Nanobody variants against an immunoglobulin-like domain-containing protein from Bacillota

Target sequence, possibly a single domain of the protein: TVSGKTADTAEISVKVPAKTDADQDAVNAEAAKIKSVAEPVKNAINLTLPTVGEGYTITIKSSNNESVIAKDGKITPPSTDTTVKLIFTVKHTVSGKTADTAEISVKVPAKTAKQN

Starting nanobody, numbered sequentially along the chain: QVQLAETGGGLVQPGGARTLSCAASESVRSFVLIGWYRQAPGKPRELVAEIFSSGSTDYGDSLKGRFTISRDNAANTVNLQMNNLAPEDTALYYCNAILTRGNRNSLYWGQGTQVTVSS

Modelled complex:
């Protein structure tokens, strides 16, 4: 509270909720925007990660089928169309705070059959 | 388990207006992000509008100005006012929400409500 003309302005009495959560709130919101990942083209060997804003980075936290999409983003093209469930971690680079995205499904198309 | 239910779809003439409403089984204030997506036949699902817990909003390209998203805390809904509708706005409109627990997000979708713009 600021008292007009009295006791005063050299002493700040504004009570603000703990601001340590502001960076966490921001990274939570950045992660919340990520609701899908681009379906890789047939025979792709690398997943294109979702785009994040300046000051953030994104990595794969988990894959329910690492034989098709590994945590480093490498794809092993499967023999049949395969849906993989991924969770990403978004990091605010300055503060080091992180947030995980929702679980996101992505279809990885079956590889091209080879001719003998 | 969060449930989202859309209402307000239907047939509307070009130039018309319509309000879509999304009712949630949780308080609409508890979502870090809640809003609307749409999908026309043969097209990918695209963002229409979303509102963050902070009150900040984002809109799909070229939709700001015609479409307005708002939260109605008393009714526990998130509403999409759509003005000056055109045939290209014809789509299935989905409510979408993100609930954050700690630093983990959970994604929820409604079943969708059809908006058809034609004479």
């Amino acid at each position: 509270t600021v008292s007009g003309k009295t006791a005063d302005t050299a002493e700040i009495s504004v009570k603000v909720p703990a601001k340590t959560d502001a960076d966490q709130d921001a990274v939570n919101a950045e992660a919340a925007k990520i609701k899908s990942v681009a379906e890789p083209v047939k025979n792709a060997i690398n997943l294109t990660l979702p785009t994040v804003g300046e000051g953030y980075t994104i990595t794969i936290k988990s894959s329910n089928n690492e034989s098709v999409i590994a945590k480093d983003g490498k794809i092993t093209p499967p023999s049949t169309d395969t849906t993989v469930k991924l969770i990403f971690t978004v990091k605010h680079t300055v503060s080091g705070k992180t947030a995980d995205t929702a679980e996101i499904s992505v279809k990885v198309p079956a590889k091209t059959a080879k001719q003998n | 388990q969060v449930q989202l239910a859309e209402t307000g779809g239907g047939l509307v003439q070009p130039g018309g207006a319509r309000t879509l409403s999304c009712a949630a089984s949780e308080s609409v204030r508890s979502f870090v992000l809640i809003g609307w997506y749409r999908q026309a036949p043969g097209k990918p699902r695209e963002l229409v509008a979303e509102i963050f817990s902070s009150g900040s909003t984002d809109y799909g390209d070229s939709l700001k100005g015609r479409f307005t998203i708002s939260r109605d805390n008393a009714a526990n809904t998130v509403n999409l006012q759509m003005n000056n509708l055109a045939p290209e706005d014809t789509a299935l409109y989905y409510c979408n929400a993100i609930l954050t627990r700690g630093n983990r997000n959970s994604l929820y979708w409604g079943q969708g409500t059809q908006v058809t713009v034609s004479s």

All structures here are computed rather than measured, as is every verdict on whether a change strengthens, weakens or maintains binding.

1. Q: What do D58Q in CDR2 and N96Q in CDR3 do together? A: They are predicted to be tolerated. Binder Gln58, like the aspartate before it, only grazes target Lys33. Gln96 keeps the hydrogen bond and packing that Asn96 has with target Lys35, so either amide appears to serve. Binder Val32 gains contact with target Asn28 and Ala32, and binder Leu33 with target Lys35, without net benefit. The starting design remains the incumbent.

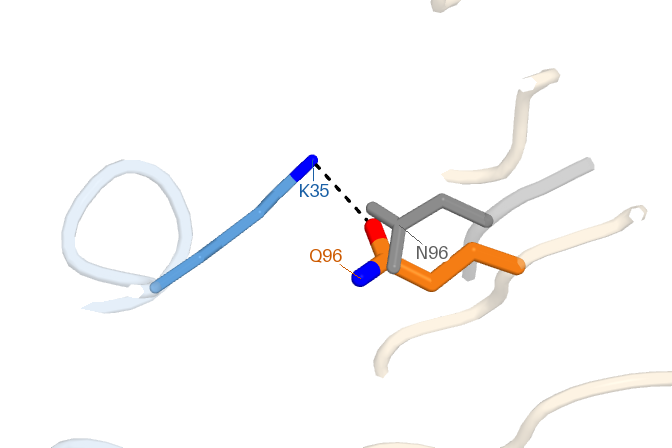
N96Q beside target Lys35, with the old side chain in gray, the new one in orange and target residues in blue. Here and below, any dashes link polar atoms that lie close in one sampled model; only those that persist from model to model count as bonds in the text.

2. Q: How does N103D in CDR3 fare? A: Predicted affinity decreases, and the replacement is dropped. Binder Asn103 rests against target Ala99 and forms a backbone-to-backbone hydrogen bond with target Asp100. The variant cannot be placed reliably on the target. Aspartate has nearly the shape of asparagine, so its negative charge, close to target Asp100, is a plausible cause.

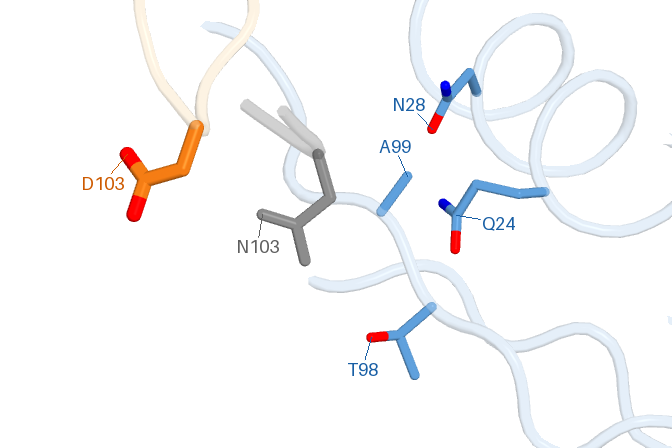
N103D overlaid on the incumbent's pose, with target Gln24, Asn28, Thr98 and Ala99.

3. Q: What if N96Q is paired with N105D in CDR3? A: The pair is expected to hurt and is not kept. In the incumbent, Asn96 bonds to target Lys35, while Asn105 hydrogen-bonds to the backbone of target Asp100 and lies against target Ala32, Thr101 and Ala102. The variant's binding mode is uncertain. Since variant 1 tolerates Gln96, suspicion falls on Asp105, whose side chain cannot donate a hydrogen bond, though it is not tested alone.

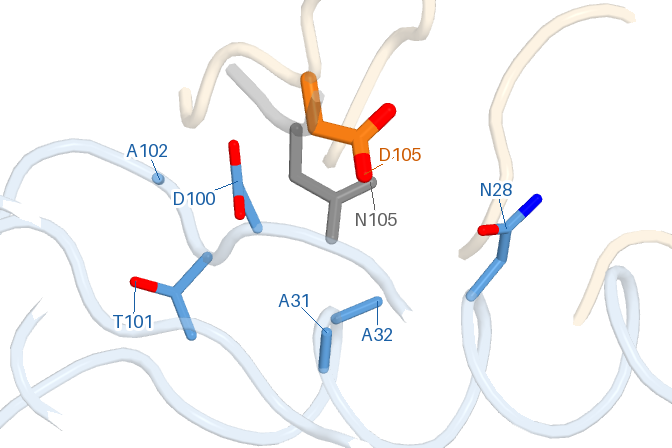
N105D overlaid on the incumbent's pose, with target residues including Ala32, Asp100, Thr101 and Ala102.

4. Q: What follows from L33T in CDR1 with S106Y in CDR3? A: Predicted affinity holds about level, and the incumbent stays. Binder Leu33 sits against target Ala32, whereas the shorter threonine only brushes target Ala32 and Lys35. Binder Ser106 hardly reaches target Ala102, and tyrosine finds no lasting contact. Neither original side chain seems essential.

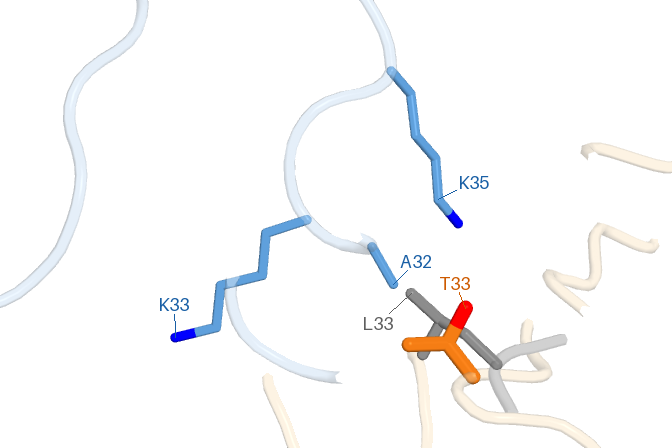
L33T beside target Ala32, Lys33 and Lys35.

5. Q: How do N96H and I98L, both in CDR3, affect binding? A: Together they are predicted to be damaging and are discarded. Binder Asn96 hydrogen-bonds to target Lys35, and binder Ile98 lies against that lysine and target Ala32. No dependable pose emerges for the variant. A bulkier ring at 96 or different branching at 98 could disturb the fit around the lysine, but their effects cannot be separated.

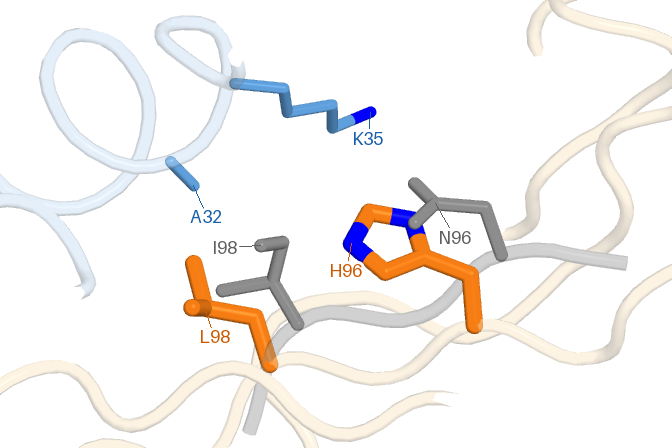
I98L and N96H beside target Ala32 and Lys35.

6. Q: What does N105Y do on its own? A: It is expected to hurt, so the incumbent stands. Binder Asn105 fits between target Ala32 on a helix and the target stretch from Asp100 to Ala102, bonding to the backbone there. With tyrosine, the model finds no convincing placement. A rigid aromatic ring may be too large for this space.

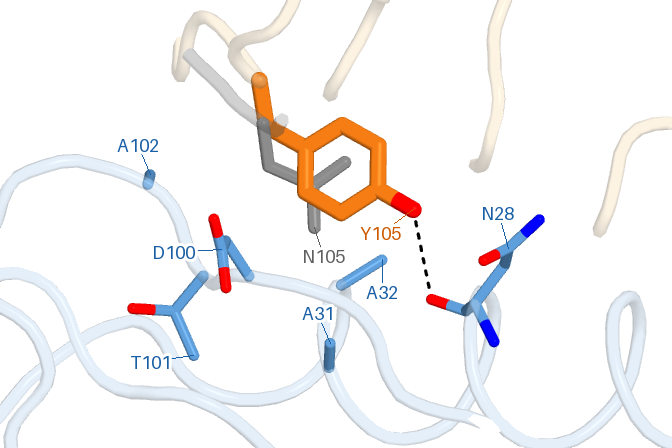
N105Y among target residues including Ala32, Asp100, Thr101 and Ala102.

7. Q: What is the effect of R104P in CDR3? A: Predicted affinity decreases, and arginine stays. Binder Arg104 only skims target Ile87, Asp100 and Thr101, yet the proline variant has no reliable pose. Proline restricts the backbone and lacks an amide hydrogen, so it may distort the loop whose residues 103 and 105 bond to target Asp100. Losing the positive charge could also matter.

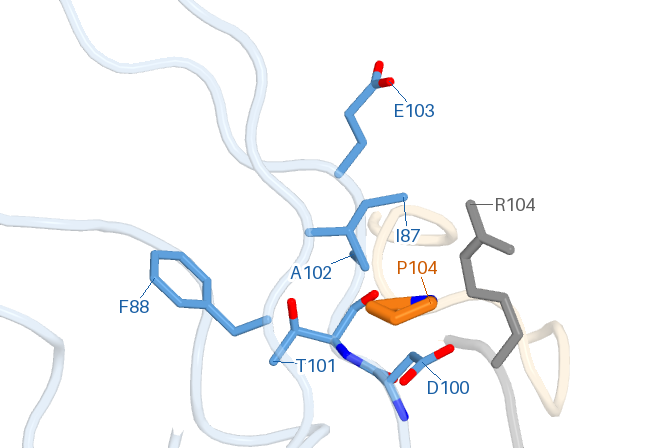
R104P overlaid on the incumbent's pose, with target residues including Ile87, Asp100 and Thr101.

8. Q: What happens with F52G in CDR2 and S106D in CDR3? A: The combination is predicted to be damaging and is set aside. Binder Phe52 covers target Ala29 and Lys33 on the helix, while binder Ser106 makes only glancing contact with target Ala102. The variant's position on the target is unresolved. Removing the ring's nonpolar surface is the likelier cause, although the added acid may contribute.

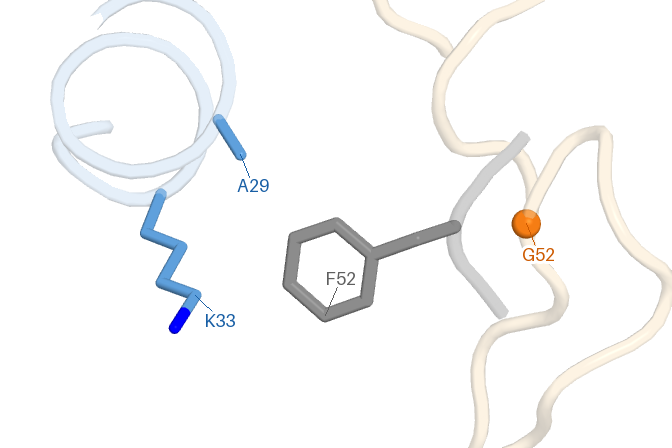
F52G beside target Ala29 and Lys33.

9. Q: How does I98V in CDR3 compare? A: Predicted affinity increases greatly, and this variant becomes the incumbent. Binder Ile98 contacts target Ala32 and Lys35; valine, one carbon smaller, keeps only Ala32. Meanwhile binder Val32 gains target Ala32, and binder Leu33 gains target Lys33 and Lys35. The smaller branched side chain may let CDR1 settle closer to the helix, though similar gains bring no benefit in variant 1, so contacts explain this only partly.

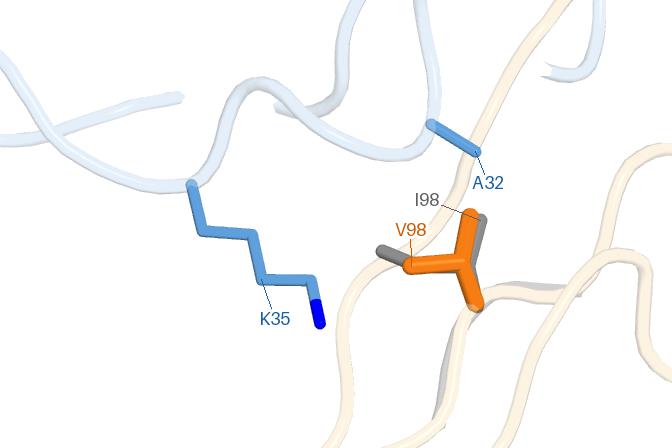
I98V beside target Ala32 and Lys35.

10. Q: What comes of E50R in CDR2 together with N105D? A: A large decrease in affinity is predicted, and neither is kept. The incumbent's Glu50 forms a salt bridge with target Lys35, and its Asn105 bonds to the backbone of target Asp100. The variant yields no trustworthy pose. Arginine would turn attraction to the lysine into repulsion, but Asp105 is also suspect from variant 3, so neither can take the blame alone.

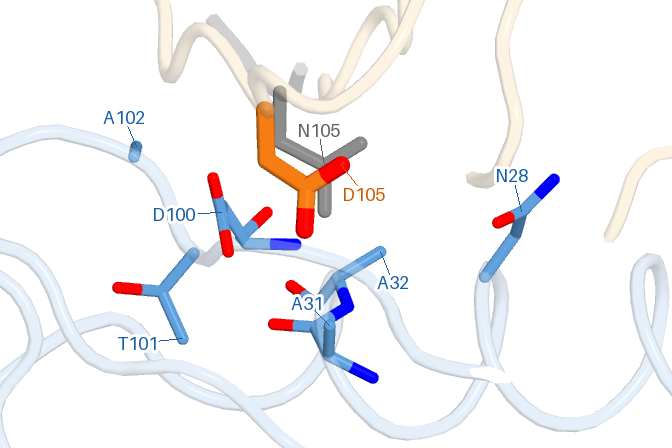
N105D overlaid on the incumbent's pose, with target residues including Asp100, Thr101 and Ala102.

11. Q: What does N96E in CDR3 do? A: It is expected to hurt, and asparagine stays. Binder Asn96 hydrogen-bonds to and lies against target Lys35; glutamate forms a salt bridge with it instead. That looks attractive, but binder Glu50 already pairs with this lysine. A second acid may cost more in lost hydration and repulsion than it returns, which fits the tolerance of neutral glutamine in variant 1.

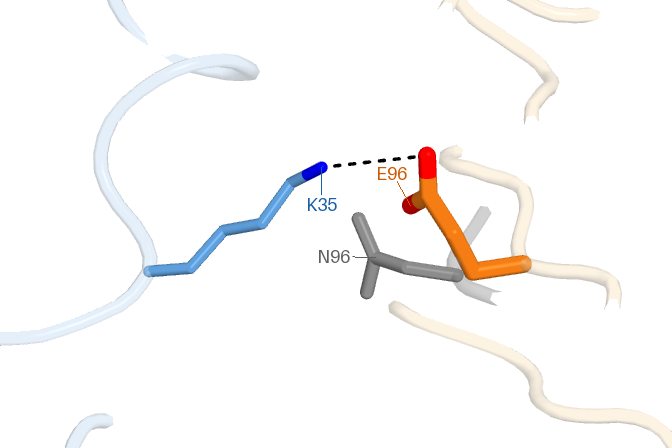
N96E beside target Lys35.

12. Q: How do G102A and L107F in CDR3 fare? A: Predicted affinity decreases, leaving the incumbent in place. Binder position 102 has no persistent target contact either way, and Phe107 touches target Lys35 and Ala102 just as leucine does. Binder Leu33 loses target Lys35, while binder Val32 gains target Asn28 and binder Asn105 gains target Ala32 and a backbone bond to target Asp100. These mixed shifts do not explain the result or single out either replacement.

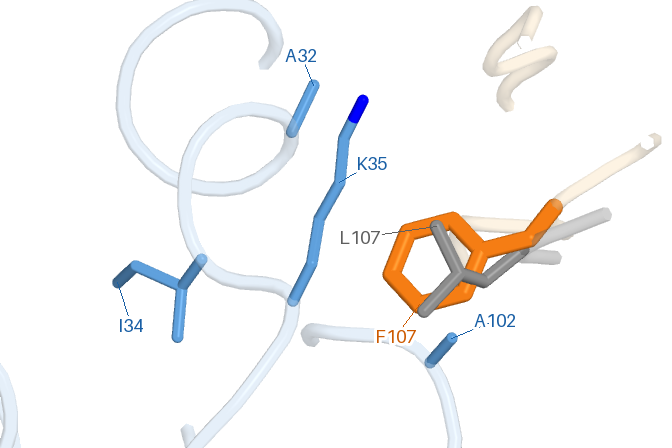
L107F beside target Ala32, Ile34, Lys35 and Ala102.

13. Q: What about T100S in CDR3? A: It is predicted to be tolerated, without displacing the incumbent. Binder Thr100 just grazes target Asn28, and serine makes no steady contact. The lost methyl group apparently contributes little at this edge of the interface.

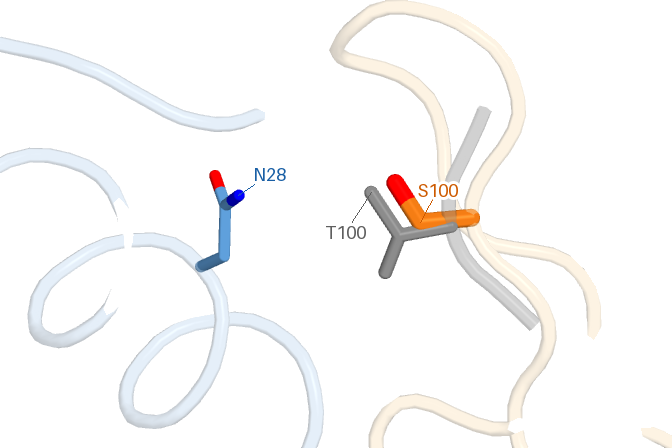
T100S near target Asn28.

14. Q: What does S106R in CDR3 change? A: Predicted affinity is essentially unchanged, and serine is retained. Both side chains merely brush target Ala102. Together with the tyrosine in variant 4, this suggests that binder position 106 has room for large residues but offers them no useful partner.

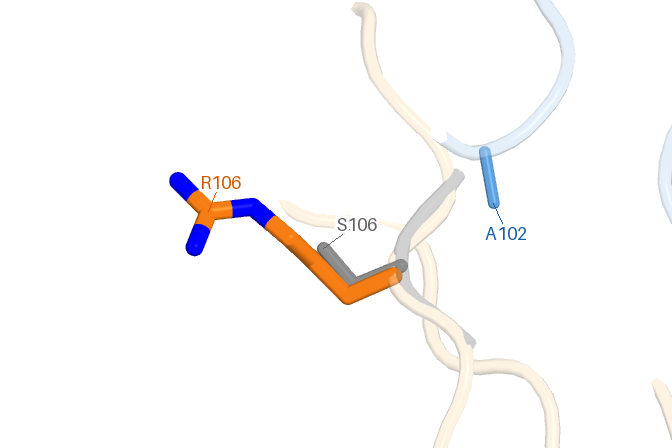
S106R near target Ala102.

15. Q: How does N103G in CDR3 turn out? A: It is expected to make little difference and is not adopted. The backbone hydrogen bond from binder Asn103 to target Asp100 disappears, and glycine makes no regular contact. That bond therefore seems dispensable, which suggests that the trouble in variant 2 comes from adding aspartate rather than losing asparagine.

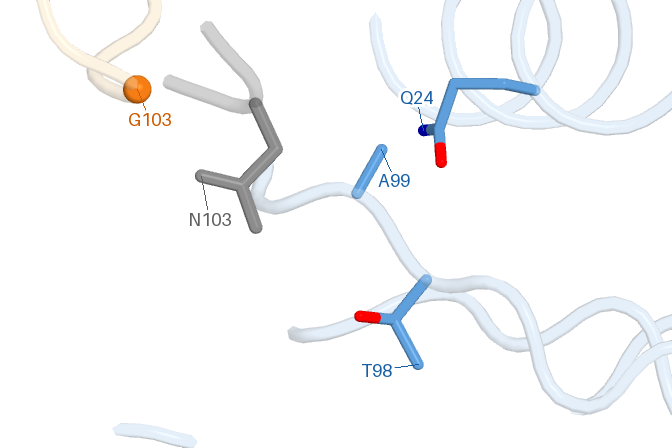
N103G near target Gln24, Thr98 and Ala99.

16. Q: What do L99K and N105S in CDR3 do together? A: They are predicted to be advantageous, and both join Val98 in the new incumbent. Neither leucine nor lysine at binder position 99 holds a target contact. Ser105, like asparagine, bonds to the backbone of target Asp100 and lies against target Thr101 and Ala102. The unchanged contacts leave the gain unexplained, and neither replacement can be credited alone.

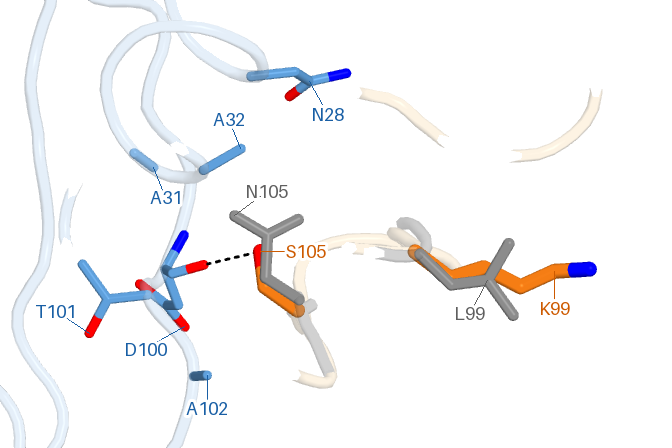
N105S and L99K, with target residues including Asp100, Thr101 and Ala102.

17. Q: What is the effect of S105Q in CDR3? A: Predicted affinity increases, making this the incumbent. Binder Ser105 engages target Asp100 to Ala102. Glutamine instead reaches the helix, hydrogen-bonding to the backbone of target Asn28 and Ala32 and nestling against target Ala31 and Ala32, while its own backbone bonds to that of target Asp100. Its slim, longer side chain probably helps by tying these regions together. Binder Val32 also gains target Asn28 and binder Arg104 gains target Ile87, though binder Leu33 loses target Lys33.

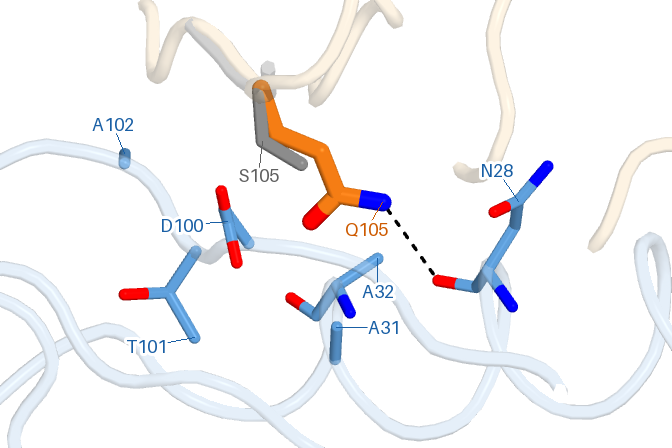
S105Q among target Asn28, Ala31, Ala32, Asp100, Thr101 and Ala102.

18. Q: What does L33T in CDR1 do by itself? A: The replacement is predicted to be tolerated but is not carried forward. Binder Leu33 presses against target Ala32 and Lys35, which threonine touches only lightly. Binder Val98 picks up contact with target Lys35, perhaps compensating.

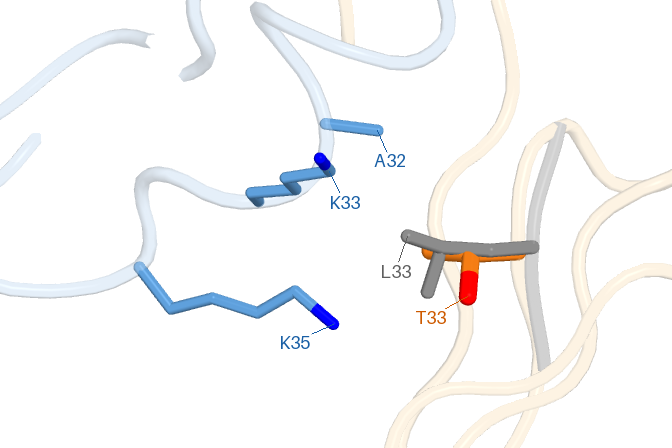
L33T beside target Ala32, Lys33 and Lys35.

19. Q: How does T100A in CDR3 compare? A: Predicted affinity stays about the same, as does the incumbent. Alanine gives up the faint contact of binder Thr100 with target Asn28, much as serine does. A salt bridge appears between binder Asp58 and target Lys33, with no evident net gain.

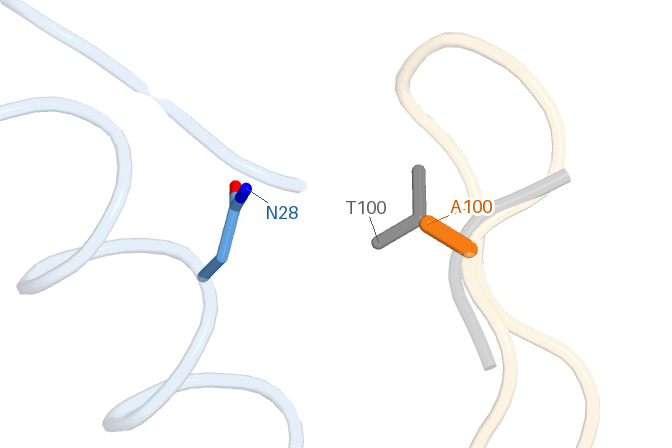
T100A near target Asn28.

The best design overall is variant 17, carrying I98V, L99K and N105Q relative to the start. Its predicted affinity is far higher, and its interface is modelled with confidence.

Final sequence: QVQLAETGGGLVQPGGARTLSCAASESVRSFVLIGWYRQAPGKPRELVAEIFSSGSTDYGDSLKGRFTISRDNAANTVNLQMNNLAPEDTALYYCNAVKTRGNRQSLYWGQGTQVTVSS

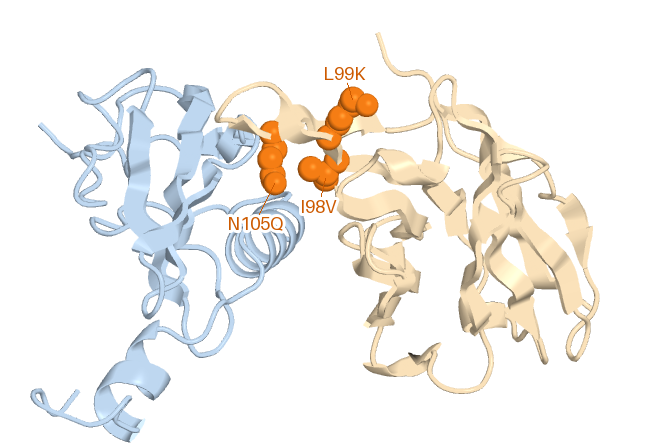
The whole final complex, with the target in pale blue, the binder in pale orange and side chains that differ from the start as orange spheres.

The predictions favor a binder that surrounds target Lys35 with one acid and neutral partners: Glu50 for the salt bridge, Tyr37 and an amide at 96 for hydrogen bonds, and Leu107 alongside. Against the target helix from Asn28 to Lys33, they favor nonpolar cover from binder Val32, Leu33 and Phe52, with compact valine at 98 giving the largest gain. At binder position 105 they favor a slim, neutral hydrogen-bond donor, preferably glutamine, linking the helix to target Asp100, while binder Arg104 lies against target Ile87 and Asp100. Binder positions 33, 58, 100 and 106 accept some substitutions, and Lys99 is retained without a known role.

The predictions disfavor glutamate at binder position 96, aspartate at 103, proline at 104 and tyrosine at 105. Aspartate at 105, arginine at 50 and glycine at 52 also look best avoided, though each is seen only in combination with another replacement.